An arginine, with a long hydrocarbon stem and a positively charged tip, stands out on a helix of 2,3-dehydroadipyl-CoA hydratase. That helix and the neighboring loops form the site for a 69-residue minibinder. All the structures and binding outcomes here are computed, not measured.

Target sequence: MDRLTGELRDVQTGGDPVFALGQDEENLVHKSALHDAIDPGLFNMAELDCFYDDDRAALWTYMRPAERPSFTPPMLDDFNTWQRLIAKDFGPGKVPLRYLVLGSRAPGVFCFGGDLALFQKLIRDQDREGLEKYGFACVEILHRNMQTLDLPMLTIGLVQGAALGGGFEALLSFDYLVAERDATFGLPEVLFGLFPGMGAHAILTRKVGAALADRIITSNQTYTAEELYEMGLVHVLAEPGEGLEACRDFIKKSERRHPGLVGARRAARLVNPLMLDELCEIVKLWADTALQLSESDLKMMNRLTSAQRRVAEAA

Starting binder: MKYIYVDLNDDDDNGEDARFALYFLPGGKVYVYDKKTGKFYRLTHFQLYQFIFEYFDNDDDDFEFDFDL

Folding the sequences together gives this model.
């Protein structure tokens, strides 16, 4: 008996971010659906909402999870479709694409990360192949995003809510993070006997060095967007509720510098290249660790999964 | 629905009410209610995980959590 009927007690702590479409986004939805040169499947996915702004050559994408704001297999299928259709229809000599933005429609949440419910099942079944298949799918998507799909574009993570575990890892694969000041980040995996296996080590070490990467991964510290801004991991801070406008402003101010910014990001990737094989070897270590979890660790995962579900249900 | 209430009872409880309850509100907001003090604390989602971990990893009645971390 984990729920009792009762009157809502309104405990206001100030204005929380409210995620909603603006007037310009609604217009972009209509225009995108009518674009002859873009596969309409890009605008009709189960858990991703896309809009194309042809004035800025920007593709806006929002996660719209069906159950939990986590990287479930249906969400991963949509990310694979998303990347395939972008690579097919956009780029030089095709539909222009200068900016790729990922946000979330989940209220108060960017993403909770990996599918803990799936992990519990695969671990109880001792299904190494299932764990590795999931991890490899995640890092393949992440790696393609880090390479900007081999397109001359800038990628932007728009963070208007909590980014935990694999949600934080996914954001690390973007060129820029635009985050609302009160958004929170963290890698909670060591709490339940795991570690973040889908990008954290490889990317954080490259971005902030091994010592700070280790602290972020293993210390169970929560970080605000402002703290990550001070580290250089967040590039633009916005006030709560103003993230979308801050992202639009970033794109507008970047227009004259776009070729130089793309060139600089390509140069950075050449200096310290991230190979897919490195990511896949870490996934294998992650699967080894997952298969050793105790029943008490799995009970903890179940409690966290239940909490995630309740956040989504209350929204 | 205005909120979801979850009492933090252990499955093996002997029928006693738990000291803490969770309130899940629209907009992704989460509060913990401490019945002993009558106070509500707003949790970030990471703090929610930390609270759940520490609460269920600790089986003592004198559990304390630093909500100002």
């Amino acid at each position: 008996m984990d729920r009792l009927t009762g009157e809502l007690r309104d405990v206001q702590t100030g204005g929380d971010p409210v995620f909603a479409l603006g007037q310009d986004e609604e217009n972009l939805v209509h225009k995108s659906a009518l674009h002859d040169a873009i596969d309409p499947g890009l605008f009709n996915m189960a858990e991703l909402d896309c809009f194309y702004d042809d004035d800025r050559a920007a593709l806006w994408t929002y996660m719209r999870p069906a159950e939990r704001p986590s990287f479930t297999p249906p969400m991963l299928d949509d990310f694979n479709t998303w990347q395939r259709l972008i690579a097919k229809d956009f780029g030089p000599g095709k539909v222009p694409l200068r900016y790729l933005v990922l946000g979330s429609r989940a209220p108060g949440v960017f993403c909770f990360g990996g599918d803990l419910a799936l992990f519990q099942k695969l671990i109880r079944d001792q299904d190494r192949e299932g764990l590795e298949k999931y991890g490899f799918a995640c890092v393949e998507i992440l790696h393609r995003n880090m390479q900007t799909l081999d397109l001359p574009m800038l990628t932007i993570g728009l963070v208007q809510g909590a980014a935990l575990g694999g949600g934080f890892e996914a954001l690390l694969s973007f060129d820029y993070l635009v985050a609302e000041r009160d958004a929170t980040f963290g890698l909670p995996e060591v709490l339940f006997g795991l570690f973040p296996g889908m990008g954290a080590h490889a990317i954080l070490t490259r971005k902030v060095g091994a010592a700070l990467a280790d602290r972020i991964i293993t210390s169970n510290q929560t970080y605000t967007a402002e703290e990550l801004y001070e580290m250089g991991l967040v590039h633009v801070l916005a006030e709560p509720g103003e993230g979308l406008e801050a992202c639009r402003d970033f794109i507008k101010k970047s227009e004259r510098r776009h070729p130089g910014l793309v060139g600089a990001r390509r140069a950075a990737r050449l200096v310290n290249p991230l190979m897919l094989d490195e990511l896949c070897e870490i996934v294998k270590l992650w699967a080894d660790t997952a298969l050793q979890l105790s029943e008490s660790d799995l009970k903890m995962m179940n409690r966290l999964t239940s909490a995630q579900r309740r956040v989504a249900e209350a929204a | 629905m205005k909120y979801i209430y979850v009492d933090l009872n252990d499955d093996d409880d002997n029928g006693e009410d738990a000291r803490f309850a969770l309130y899940f509100l629209p907009g992704g907001k989460v509060y913990v209610y401490d019945k002993k003090t009558g106070k509500f604390y707003r949790l970030t989602h990471f703090q929610l995980y930390q609270f759940i971990f520490e609460y269920f990893d600790n089986d003592d009645d004198d559990f304390e959590f630093d909500f100002d971390l």

At the start, the binder's second helix lays H45, F46, Y49, I52 and F53 against the target, while I4, V6 and F24 reach from its strands toward target R310. Each trial is compared with the baseline, meaning the best design so far.

Q: What does F40A/R42Q do? In the binder's fourth strand, F40 grazes target V11 and R42 has no stable partner.

A: The design ranks about the same, so the baseline stays. The pose shifts, A40 grazes target L4, and Q42 finds no lasting contact. Neither original side chain seems essential.

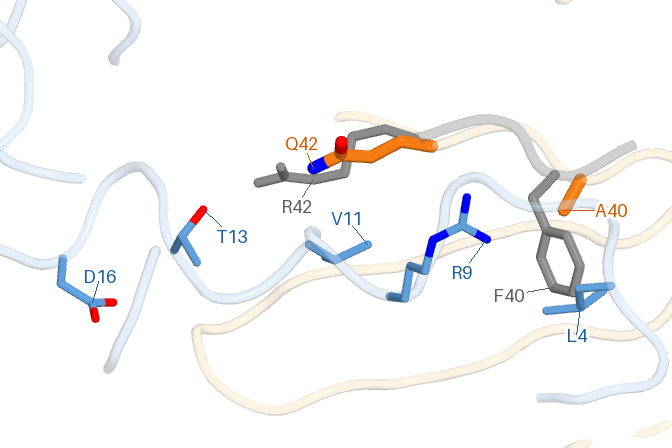
F40A/R42Q near target L4, R9 and V11, with old side chains in gray, new ones in orange and target residues in blue. The close-ups each come from a single predicted structure, whose polar contacts are dashed; the description keeps to bonds found in a majority of the models.

Q: How does F46M/Q50K fare in the second helix? Binder F46 rests against target L164, G186 to P188 and N220 to T222, while Q50 hydrogen-bonds to the backbone of target N220.

A: The pair is predicted to improve binding and becomes the baseline. M46 keeps most of that patch, and K50 trades the hydrogen bond for contact with target L191. Binder T44 gains a hydrogen bond to target T222, while binder L48 eases off target A307. Flexible methionine may fit these loops better than a rigid ring, but neither substitution can be credited alone.

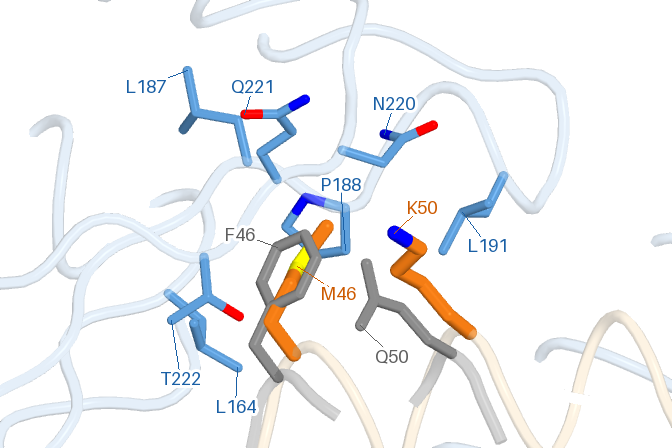
F46M/Q50K with target L164, P188, L191, N220 and T222.

Q: What about G28L/M46V? G28, in the binder's third strand, skims target P107, G108 and V311. M46 sits against target G186 to P188, N220 and T222.

A: This design is far less likely to bind, by the model, and is dropped. L28 meets target P107, V311 and A315. V46 touches only target L164 and T222, and binder T44 loses its hydrogen bond. Valine may be too short for the patch, leucine may crowd the space around glycine, or both.

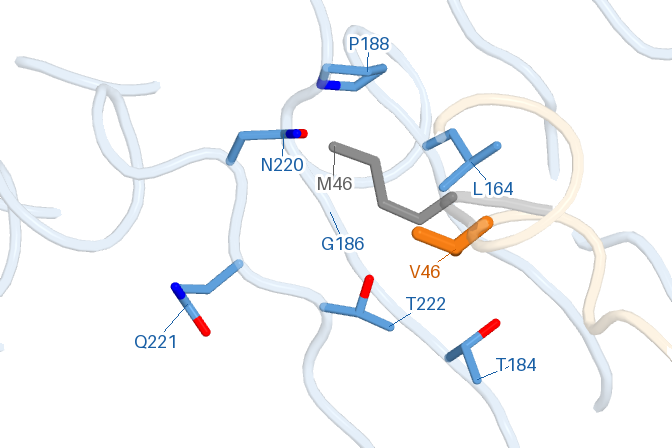
M46V with target L164, G186, P188, N220 and T222.

Q: What happens with D57I, where the binder's second helix lightly touches target M300?

A: Predicted affinity is about level, and the baseline holds. I57 has no steady contact with the target, so its hydrophobic surface probably goes unused.

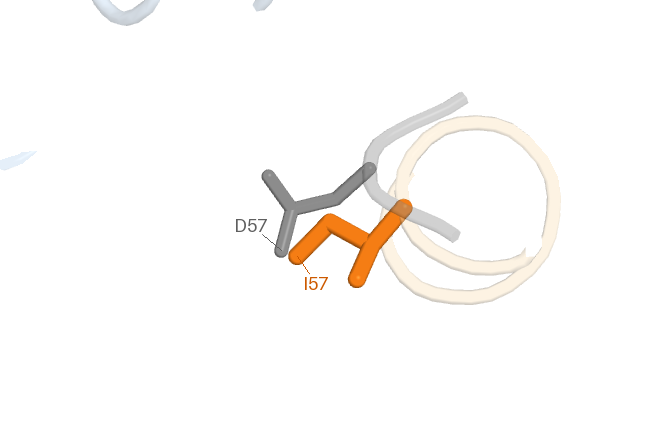
D57I, with no target residue close enough to be drawn.

Q: How does M1F compare? The binder's first residue has no regular contact with the target.

A: The ranking hardly moves, and M1 stays. The pose shifts and F1 brushes target D10, an acidic residue that likely offers a ring little.

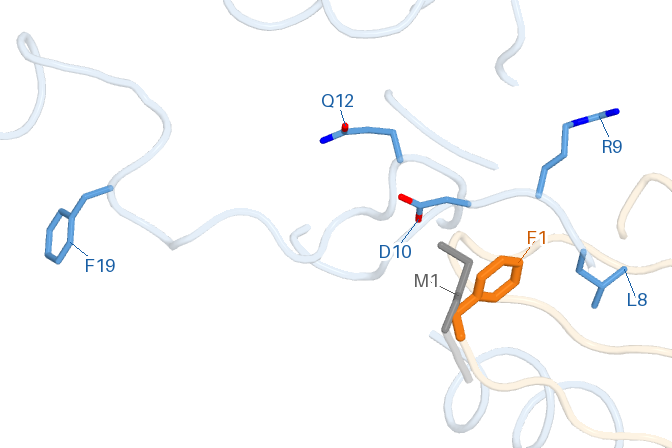
M1F with target L8, R9, D10, Q12 and F19.

Q: What comes of P26I? This proline in the binder's second strand just reaches target A314 and A315.

A: The substitution is expected to hurt and is left behind. I26 makes the same faint contacts in a shifted pose, so the contacts do not explain the result. Proline's constrained backbone may help shape this part of the binder.

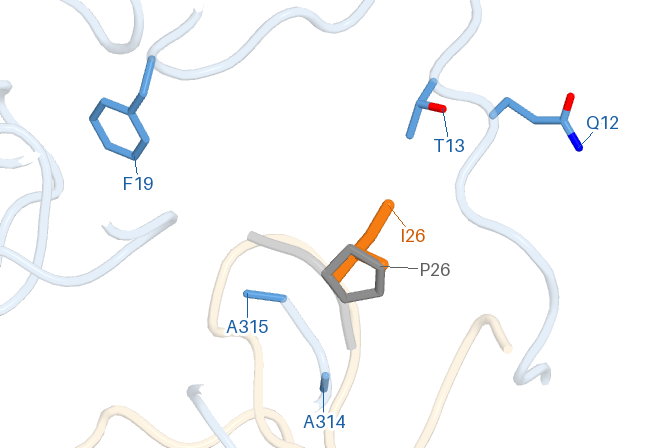
P26I with target Q12, T13, F19, A314 and A315.

Q: What is the effect of D11L in the binder's first helix, where the aspartate has no stable target partner?

A: Predicted affinity is higher, and D11L joins the baseline. L11 lies against target R303, and binder D12 now forms a salt bridge with that arginine. Binder M46 also picks up target L164. A plausible reading is that the binder now suits both parts of the arginine, with leucine for the stem and aspartate for the charge.

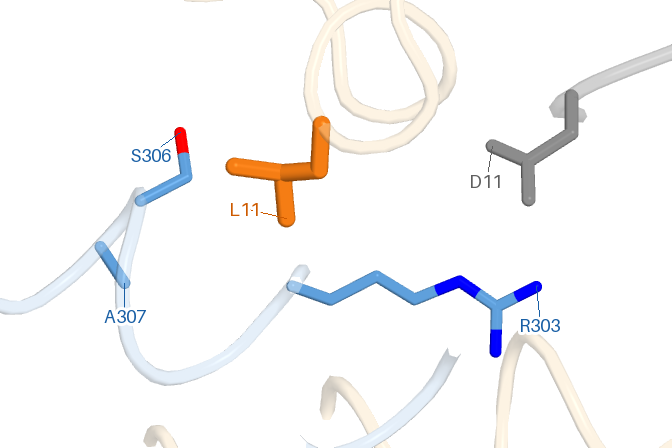
D11L, with the old binder laid onto the new pose, beside target R303, S306 and A307.

Q: And I4V? In the binder's first strand, I4 leans on target E313 and A314.

A: The model sees little difference, so I4 remains. V4 keeps the same partners, and binder G28 gains a backbone hydrogen bond with target P107. Isoleucine's extra carbon appears dispensable.

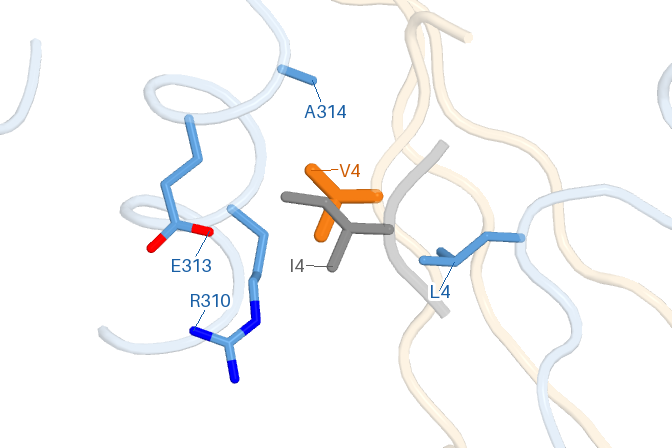
I4V with target L4, R310, E313 and A314.

Q: Where does K29V land? In the baseline, this lysine in the binder's third strand has no lasting target contact.

A: It ranks about level and is not kept. V29 is no more engaged than the lysine, which probably explains the indifference.

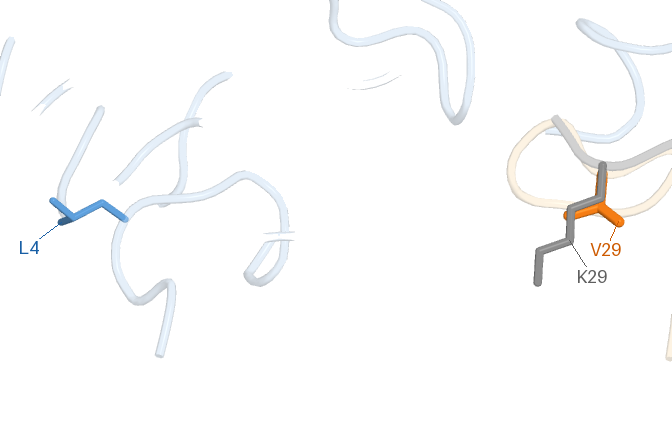
K29V with target L4.

Q: What does L48V do in the second helix, where binder L48 grazes target A307?

A: Expected binding is essentially unchanged, and the baseline stands. V48 loses that light touch, while binder H45 gains contact with target V109. Position 48 seems peripheral.

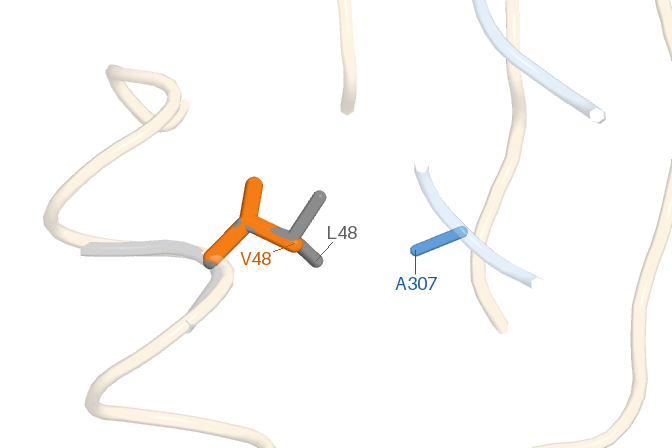
L48V with target A307.

Q: How about Q47T next door? Binder Q47 makes only glancing contact with target T222.

A: The design is about as likely to bind, by the model, so Q47 stays. T47 also skims target T222. Binder K50 gains a hydrogen bond to the backbone of target N220 while binder M46 loses target L164, changes that may offset each other.

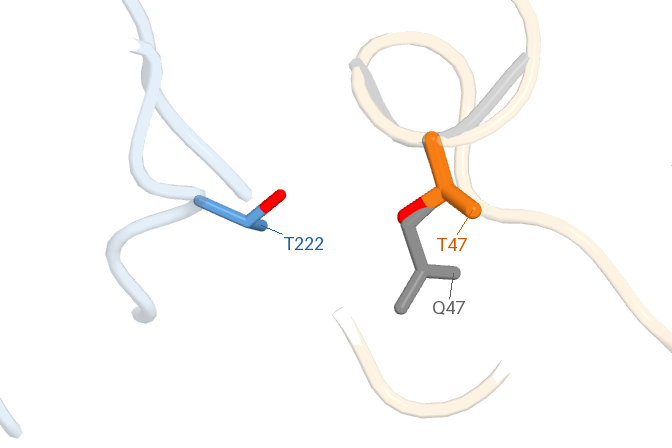
Q47T with target T222.

Q: What follows from H45F? Early in the binder's second helix, H45 rests against target F112 and A162.

A: The design ranks higher and becomes the baseline. F45 keeps those partners and adds target V109, L164 and V311, while binder I52 exchanges target L304 for M300. The side chains around position 45 are nonpolar, so they likely suit a phenyl ring better than histidine's polar one.

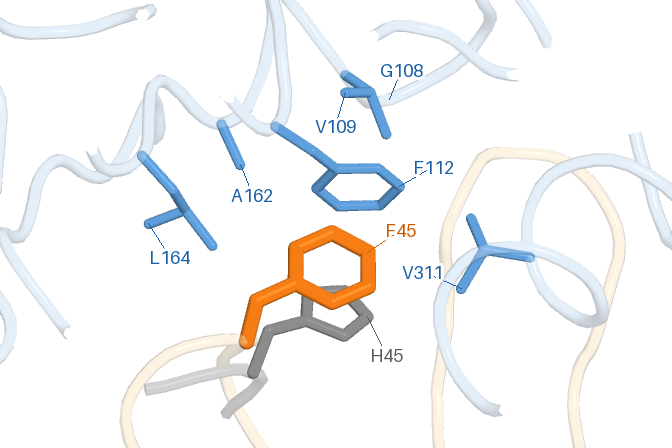
H45F with target V109, F112, A162, L164 and V311.

Q: How does Y5W/K39R turn out? These residues, in the binder's first and fourth strands, have no consistent target contacts.

A: Predicted binding stays much the same, and neither substitution is carried forward. W5 finds no partner, and R39 reaches target T5, a contact that apparently adds little.

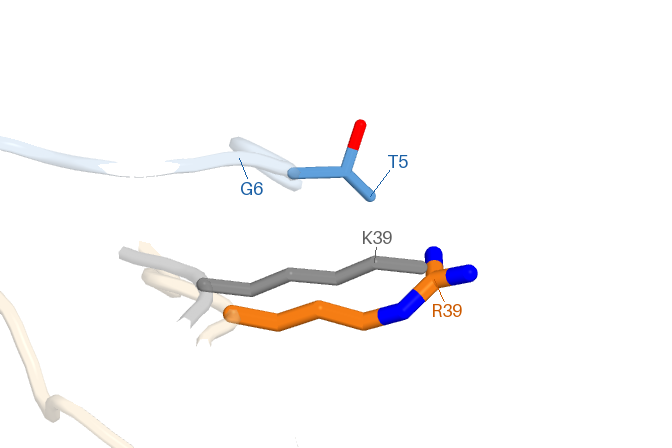
K39R with target T5 and G6.

Q: What about D10E/G28L? D10, in the binder's first helix, has no steady partner, and G28 skims target P107, G108 and V311.

A: Predicted affinity is far lower, so the baseline is retained. E10 stays unengaged, while L28 presses against target P107 to V109, V311 and A315. Binder K50 loses target N220, and binder I52 slips from target M300 to L304. G28L is never tested alone, but it features in both this drop and the G28L/M46V one, and D10E is chemically mild. Its bulk probably disturbs how the binder seats, despite the added contacts.

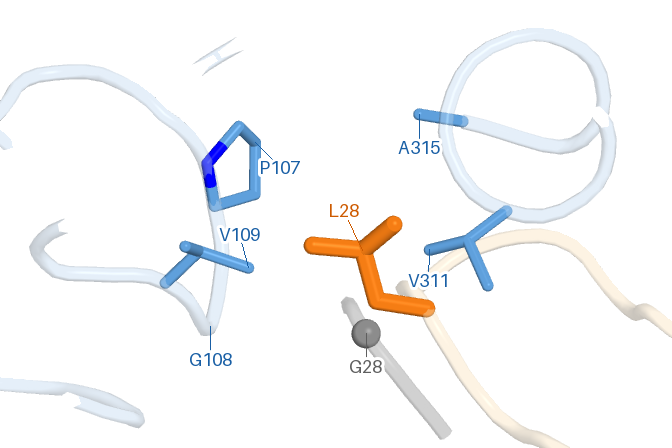
G28L with target P107, G108, V109, V311 and A315.

Q: What happens with I52K? In the second helix, binder I52 nestles against target M300 and R303.

A: The substitution is predicted to impair binding severely and is set aside. The pose shifts, K52 touches target R303 and A307, and binder L11 loses its contact with the arginine. Lysine likely gives up a hydrophobic fit while placing one positive charge beside another.

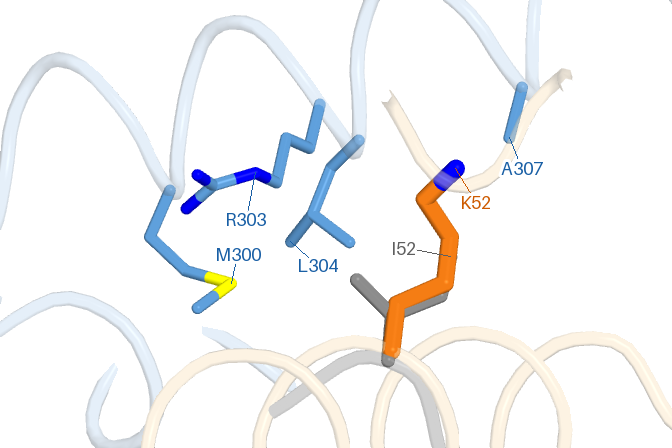
I52K with target M300, R303, L304 and A307.

The best design overall carries D11L/H45F/F46M/Q50K. It ranks far higher than the start, and its interface is predicted with confidence.

Final binder: MKYIYVDLNDLDDNGEDARFALYFLPGGKVYVYDKKTGKFYRLTFMQLYKFIFEYFDNDDDDFEFDFDL

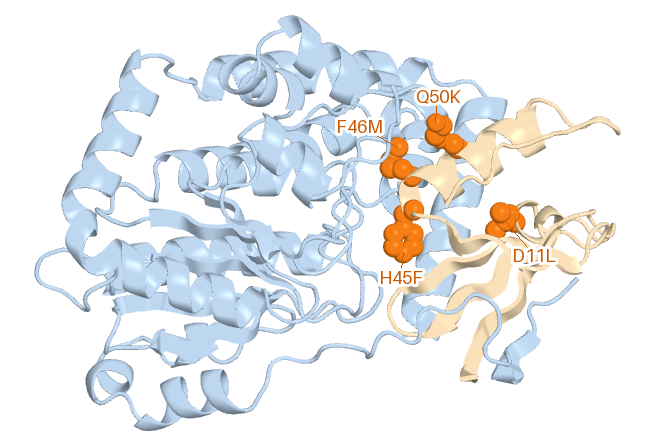
The whole final complex, with the target in pale blue, the binder in pale orange and the side chains that differ from the start as orange spheres.

For this target, the predictions favor a binder helix with a largely hydrophobic face. They favor phenylalanine at 45 for the nonpolar patch around target F112, and isoleucine at 52 beside target M300 and R303. Methionine at 46, against the target loops around P188 and N220, is favored together with lysine at 50. From the first helix, they favor leucine at 11 next to acidic D12, both meeting target R303.

Binder T44 and Y49 supply modelled hydrogen bonds to target T222 and Q308, and binder F24, F53 and F56 add aromatic contacts, though no trial varies these. Substitutions at fringe positions such as 1, 29, 47, 48 and 57 make little predicted difference. The predictions argue against a positive charge at 52 and against trading P26 for isoleucine. On the evidence of paired substitutions, they also disfavor bulk at 28 and, less certainly, a short branched side chain at 46.